Scientist: The target is the sulfurtransferase-like selenium metabolism protein YedF, from Bacillales: MVIDYTLDLRGEPCPFPVIYSLETLKDMKKGEVLQVIADCPASFKNVPEEVVKHGYTLAKEPYKDGQDLYFFIQV

The starting nanobody, numbered sequentially along its chain, is: QVQLVESGGGLVQPGGSLRLSCAASGFTYHIYFDNWVRQPPGKGLEWVSGINGDGNRKTYADSVEGRFTIIRDNDKKMVYLQMTSLKTEDTAVYYCARYELKKGGDGEVHEGQGTQVTVSS

This is the structural model for those sequences.
């Protein structure tokens, strides 16, 4: 899987990771993959739910590494 | 390196208007979006509005939609927040922030120092 962009949002409170992920995805080209890294716990549910609701797909299952949350979203 | 400087804050009465400015200097790469974020007294950061790099997509928090307008002027390297129908709950320090991404690299976050807006009788 080729990651086209990484958006590191550690330190940002919820719901900023959802907001910033969606804004970034809207400017990406079809087929590109965005990696998002966040550390506010609600993002683990909210980021995948909102990006899928907006018509994007998950290129890889989200996972946790300690406090860090990793997402991979395809446009 | 991008640097952001806010200005235009001040004291206004409820129902008043104010225009915040954000001067952006430095180089931008591929994808970026600019935001206004505010911190009310004794509270955490609250996202207010965002605008993409070419200015054709604008977004607003529900609490400000219809009252605030985000504006981009790329020739002058400026982002503005036009605030109208101000309420006391709009009192906060307002920051502009840019999230910038380049292909194949890590994104960068740039934030200004903030400008105080006080809405009071």
């Amino acid at each position: 899987m080729v990651i086209d962009y990484t958006l590191d949002l550690r330190g940002e409170p919820c719901p900023f990771p959802v907001i910033y992920s969606l804004e970034t995805l809207k400017d990406m080209k079809k087929g590109e993959v965005l990696q998002v890294i966040a550390d506010c716990p609600a993002s683990f549910k909210n980021v995948p739910e909102e990006v899928v609701k907006h018509g994007y797909t998950l290129a890889k299952e989200p996972y946790k590494d300690g406090q860090d949350l990793y997402f991979f979203i395809q446009v | 390196q991008v640097q952001l400087v806010e200005s235009g804050g001040g004291l206004v009465q409820p129902g008043g208007s104010l225009r915040l400015s954000c001067a952006a200097s430095g180089f931008t790469y591929h994808i970026y979006f600019d935001n206004w974020v505010r911190q009310p007294p004794g509270k955490g950061l609250e996202w207010v509005s965002g605008i993409n790099g070419d200015g054709n997509r604008k977004t607003y928090a529900d609490s400000v939609e219809g009252r605030f307008t985000i504006i981009r002027d790329n020739d002058k390297k400026m982002v503005y927040l036009q605030m109208t129908s101000l309420k006391t709950e709009d009192t906060a320090v307002y920051y502009c922030a840019r999230y910038e991404l380049k292909k194949g690299g890590d994104g960068e976050v740039h934030e200004g120092q903030g400008t105080q807006v006080t809405v009071s009788s």

All structures and outcomes here are computed predictions, judged at the interface, rather than measurements.

What's the verdict on His30Val, in the binder's CDR1 loop?

Colleague: Neutral: predicted binding is about unchanged. Histidine and valine both only graze target Tyr5, so little is gained or lost.

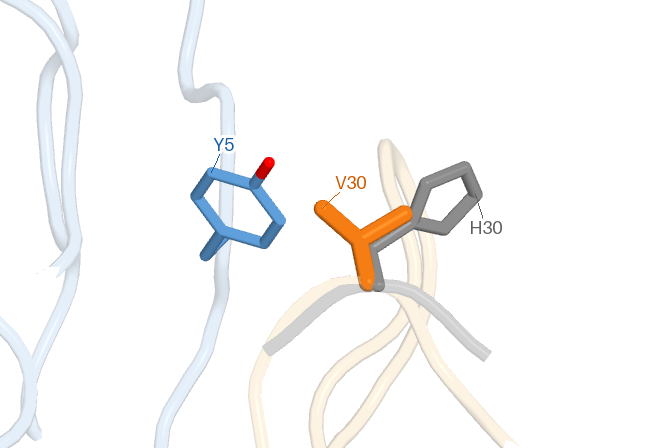
His30Val beside target Tyr5, with the old side chain gray, the new one orange and target residues blue. Dashes in these pictures mark polar contacts in a single prediction; the text follows the consensus of the predictions, so the two can differ.

Scientist: Can you tell me whether Gly107Tyr, in CDR3, improves or worsens binding?

Colleague: It greatly worsens predicted binding. Gly107 makes a backbone-to-backbone hydrogen bond with target Thr6, whereas the tyrosine design cannot be placed reliably. Backbones this close may leave no room for a ring.

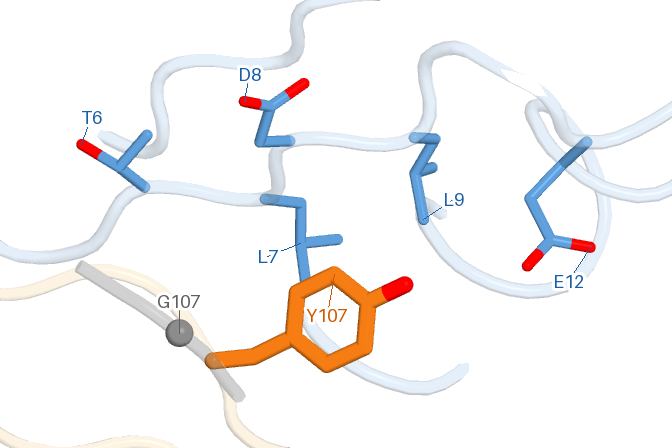
Gly107Tyr with target Thr6, Leu7, Asp8, Leu9 and Glu12.

Scientist: Is complex formation favoured or disfavoured by Asn52Gly, in CDR2?

Colleague: Disfavoured, in the prediction. Asn52 only brushes target Asp27, yet with glycine the binder's placement becomes uncertain. So light a contact doesn't readily explain the loss.

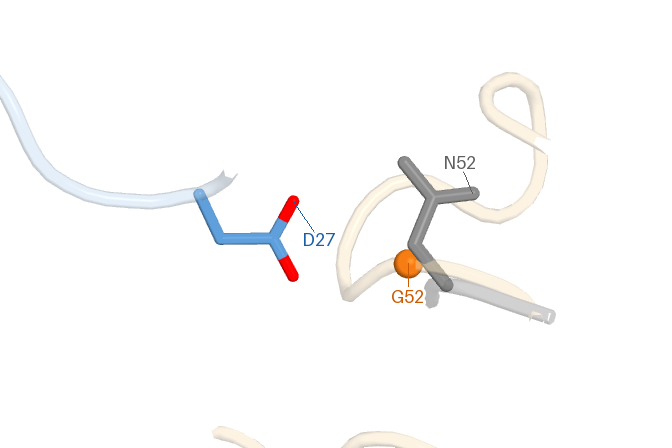
Asn52Gly with target Asp27.

Scientist: Suppose Leu101Tyr were present in CDR3. Would this become a poorer binder?

Colleague: Yes, it is expected to be poorer. Leu101 nestles against target Tyr5, Leu7 and Thr24, between a strand and a helix. Tyrosine yields no dependable arrangement, perhaps because its larger, polar-tipped ring fits that space badly.

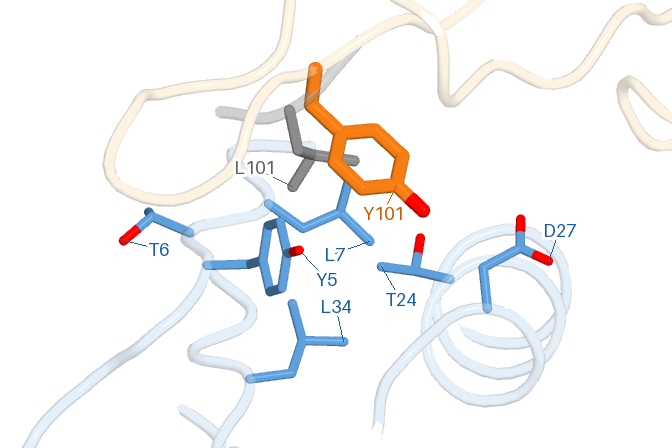
Leu101Tyr amid target Tyr5, Leu7, Thr24 and their neighbours.

Scientist: Were the binder to carry Asn52Leu, how would it fare relative to the parent sequence?

Colleague: Likely far worse. Asparagine's light touch on target Asp27 gives way to an unresolved complex. Leucine is similar in size but cannot hydrogen-bond through its side chain, which may matter beside a carboxylate.

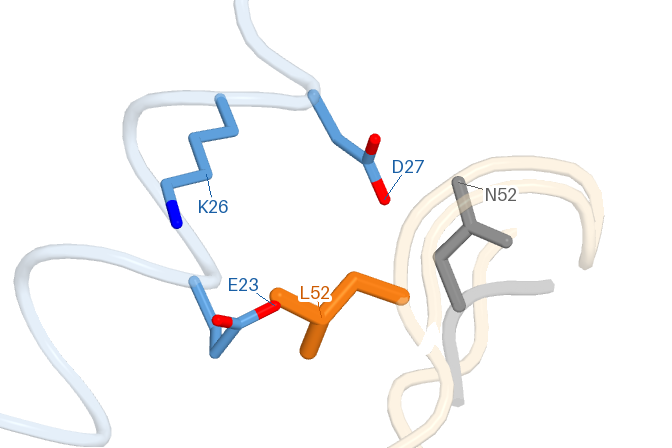
Asn52Leu laid onto the parent's pose, with target Glu23, Lys26 and Asp27.

Scientist: What's the verdict on Gly105Thr, in CDR3?

Colleague: Neutral, with similar computed binding. Either residue merely skims target Thr6. The binder's Gly104 loses its backbone hydrogen bond to target Asp4, apparently at little net cost.

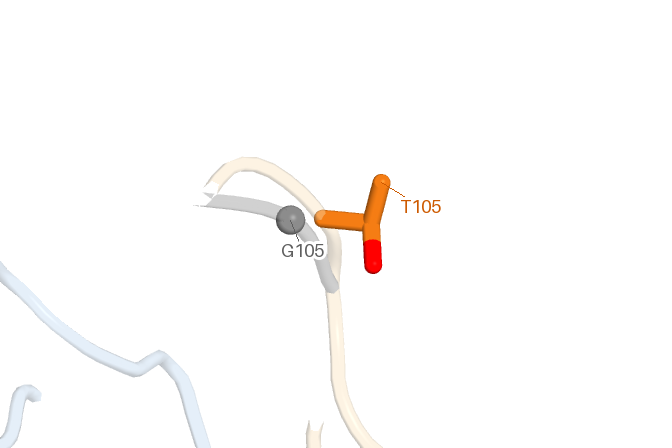
Gly105Thr, with no target residue near enough to draw.

Scientist: Does Gly107Ile improve or worsen binding?

Colleague: It worsens modelled binding severely. Where glycine pairs with the backbone of target Thr6, isoleucine leaves no trustworthy placement. Together with the tyrosine result, this suggests a need for glycine's smallness or backbone flexibility.

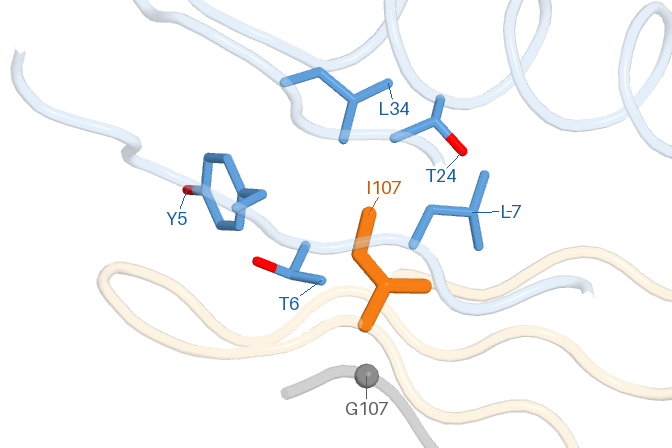
Gly107Ile with target Tyr5, Thr6, Leu7, Thr24 and Leu34.

Scientist: Is complex formation favoured or disfavoured by Asn52His?

Colleague: It is predicted to be disfavoured. The binder's position is again uncertain. Histidine can hydrogen-bond, so polarity alone seems insufficient near target Asp27; asparagine's shape may count too.

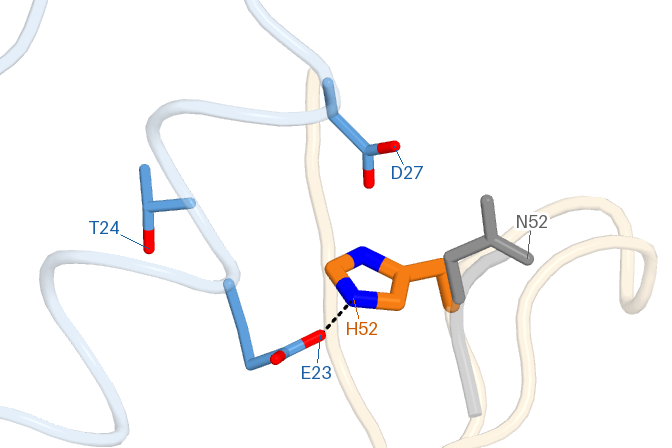
Asn52His with target Glu23, Thr24 and Asp27.

Scientist: Suppose CDR3 carried Glu108Thr. Would the binder be poorer?

Colleague: No, it is predicted to be far better, and this becomes the parent sequence. Glu108 has no consistent partner, while threonine rests against target Asp8. The loop also gains backbone hydrogen bonds from Gly105 to target Thr6 and from Gly107 to target Asp8, and its Asp106 meets Thr6. Removing a negative charge near Asp8 plausibly lets CDR3 settle along that strand.

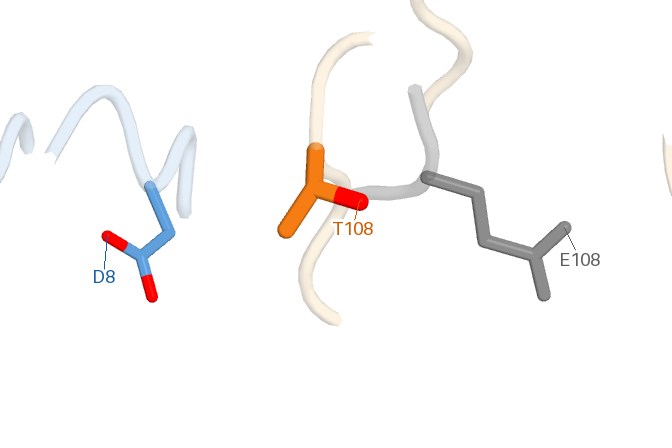
Glu108Thr beside target Asp8.

Scientist: With Asn52Tyr, how would the binder fare against this new parent sequence?

Colleague: Likely much worse. In this parent, Asn52 hydrogen-bonds to target Asp27; with tyrosine, no convincing complex emerges. The ring is probably too large to reproduce that bond.

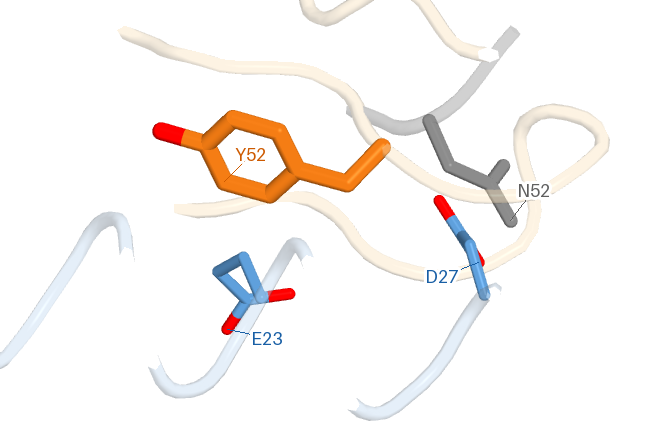
Asn52Tyr with target Glu23 and Asp27.

Scientist: What's the verdict on Thr59Tyr, just past CDR2?

Colleague: Unfavourable, with far weaker predicted binding. Thr59 makes only glancing contact with target Glu23, and the tyrosine design has no reliable placement. Crowding is possible, but the contacts don't establish a cause.

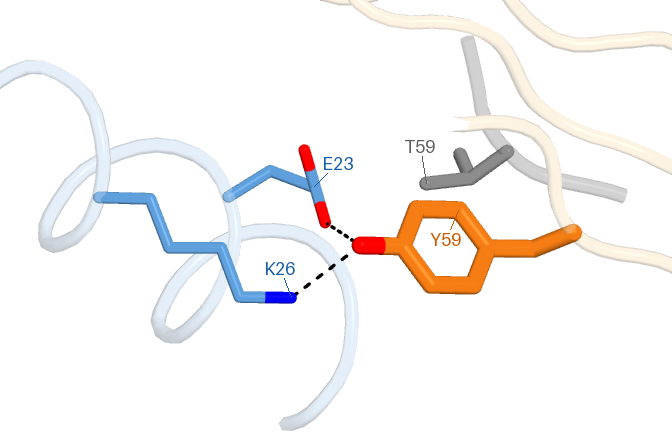
Thr59Tyr with target Glu23 and Lys26.

Scientist: Can you tell me whether Val109Asn, late in CDR3, improves or worsens binding?

Colleague: It worsens it in the prediction. Valine lies against target Glu12 and Tyr20, while the polar asparagine holds no lasting contact. Binder Tyr99 trades its hydrogen bonds to the target's Tyr20 backbone and Thr24 for a bond to Glu12 and packing against Leu9. Binder Phe33 reaches Tyr20, but binder Leu45 leaves target Phe16. Valine's nonpolar packing may therefore help seat the wider interface.

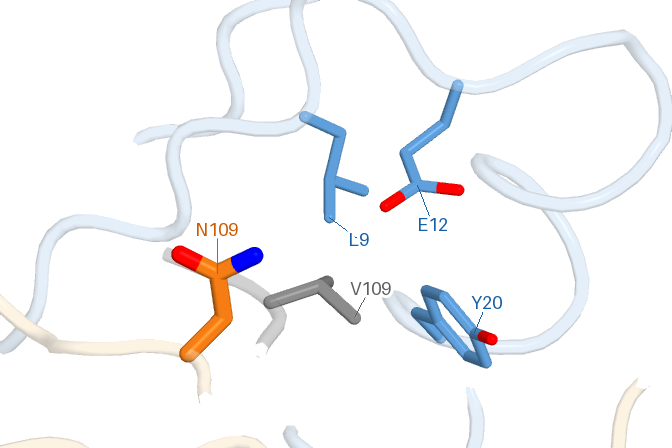
Val109Asn with target Leu9, Glu12 and Tyr20.

Scientist: Is complex formation favoured or disfavoured by Asn35Met, just after CDR1?

Colleague: Disfavoured, as modelled. Both side chains press against target Tyr20, and binder Tyr99 even gains a hydrogen bond to the backbone of target Thr24. The contacts leave this decline unexplained.

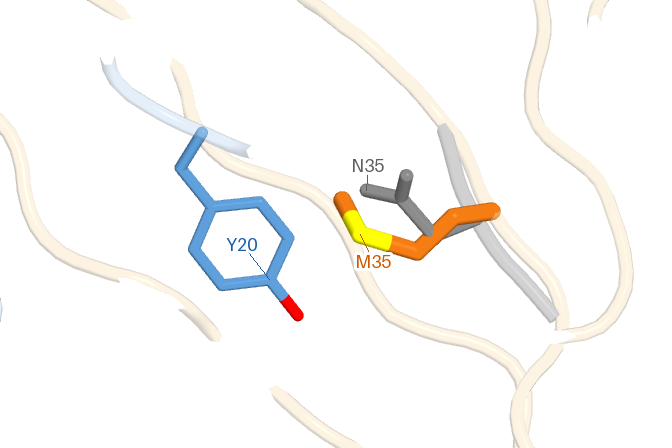
Asn35Met beside target Tyr20.

Scientist: Suppose Leu101Val were present. Would this become a poorer binder?

Colleague: Yes, a poorer one by prediction. Valine keeps target Tyr5 and Leu7 but no longer reaches Thr24. Binder Gly105 and Asp106 also lose their hold on target Thr6, as does binder Thr108 on target Asp8. With tyrosine also worse, leucine appears well sized to span strand and helix.

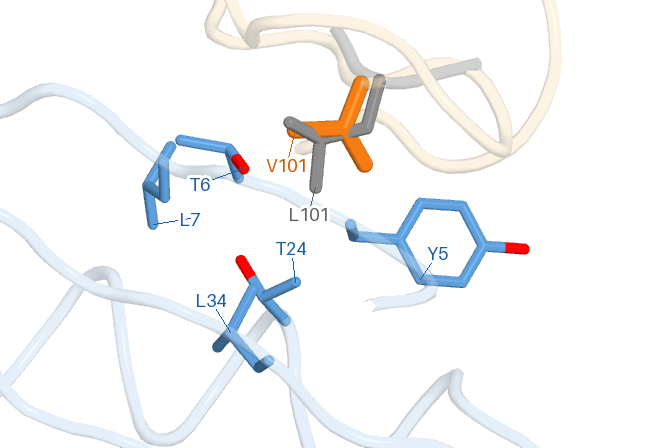
Leu101Val with target Tyr5, Thr6, Leu7, Thr24 and Leu34.

Scientist: Were the binder to carry His30Asp, how would it fare relative to the parent sequence?

Colleague: Likely better, and it joins Glu108Thr in the parent sequence. Aspartate sits against target Tyr5, which histidine only grazes, and binder Asn52 adds packing against target Asp27. Valine is neutral here in the starting background, so the benefit may reflect aspartate's shape or polarity rather than simply removing histidine. No new salt bridge appears.

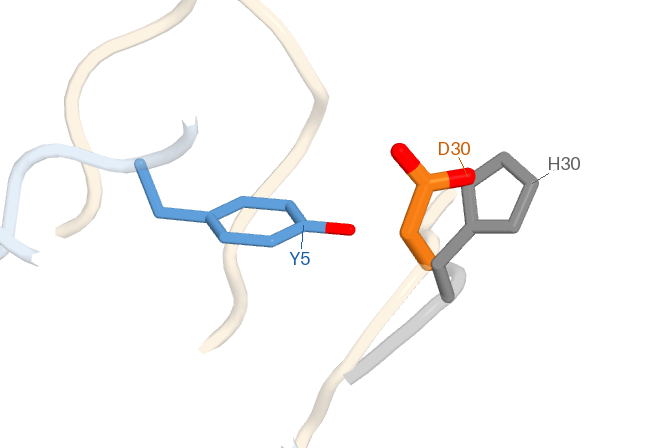
His30Asp beside target Tyr5.

Scientist: What's the verdict on Phe33Arg, in CDR1?

Colleague: Unfavourable, with weaker computed binding. Phenylalanine covers Glu23, Thr24 and Asp27 on the target helix. Arginine forms salt bridges with Glu23 and Asp27 but keeps packing only with Glu23, to which binder Thr59 gains a hydrogen bond. Meanwhile, binder Asn52 loses its bond and packing with Asp27, and binder Ile31 loses target Met28. Charge pairing apparently cannot repay those losses.

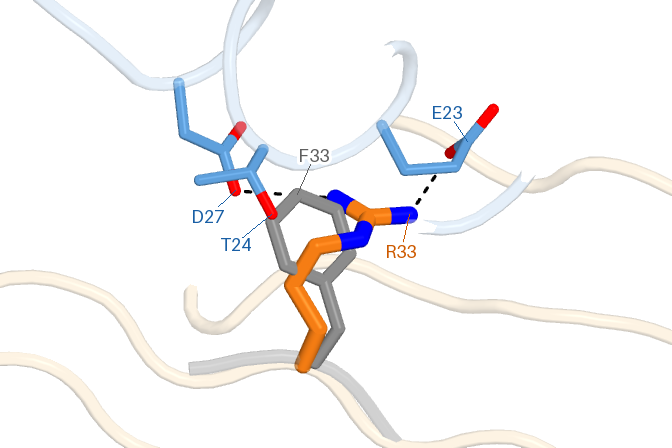
Phe33Arg with target Glu23, Thr24 and Asp27.

Scientist: Does Arg57Asn, in CDR2, improve or worsen binding?

Colleague: It sharply worsens predicted binding. Arginine lies along target Lys26 and forms a salt bridge with Asp27. The shorter, neutral asparagine still meets Lys26 and hydrogen-bonds to it, but the bridge is gone. Farther away, binder Asp106 and Val109 lose target Thr6 and Tyr20, respectively, suggesting that the bridge helps anchor the whole binder.

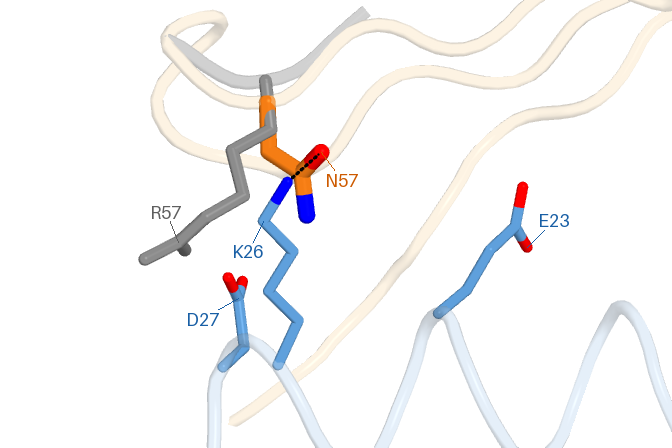
Arg57Asn with target Glu23, Lys26 and Asp27.

Scientist: Which design ranks highest overall?

Colleague: His30Asp/Glu108Thr, with a confidently modelled interface and far better predicted binding than the start: QVQLVESGGGLVQPGGSLRLSCAASGFTYDIYFDNWVRQPPGKGLEWVSGINGDGNRKTYADSVEGRFTIIRDNDKKMVYLQMTSLKTEDTAVYYCARYELKKGGDGTVHEGQGTQVTVSS

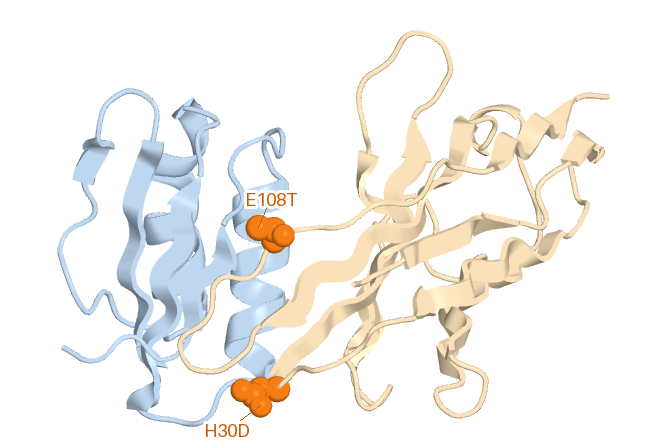
The whole final complex, with the target pale blue, the binder pale orange and the His30Asp/Glu108Thr side chains as orange spheres.

Scientist: So what does this target want from a binder?

Colleague: The predictions favour a CDR3 that runs closely along target Asp4 to Asp8. Binder Gly104 and Gly107 supply backbone hydrogen bonds, a small, uncharged Thr108 meets Asp8, and Lys103 pairs with target Asp4 and Glu32. Nonpolar binder residues fill in alongside: Leu101 spans strand and helix, and Val109 meets target Tyr20, as does the ring of binder Tyr99.

Around target Asp27, they favour a binder with aromatic Phe33, compact, hydrogen-bonding Asn52 and long, positive Arg57. Binder Asp30 and Ile31 cover target Tyr5, and Asn35 is preferred to methionine against target Tyr20. The binder's hydrophobic Val37, Leu45 and Trp47 surround target Phe16, though no substitution tests them.

The predictions argue against bulk at binder position 107, tyrosine at 59, resizing Leu101, replacing Asn52, or putting asparagine at 57 or 109. They also disfavour trading Phe33's packing for salt bridges, however acidic the neighbouring target surface looks.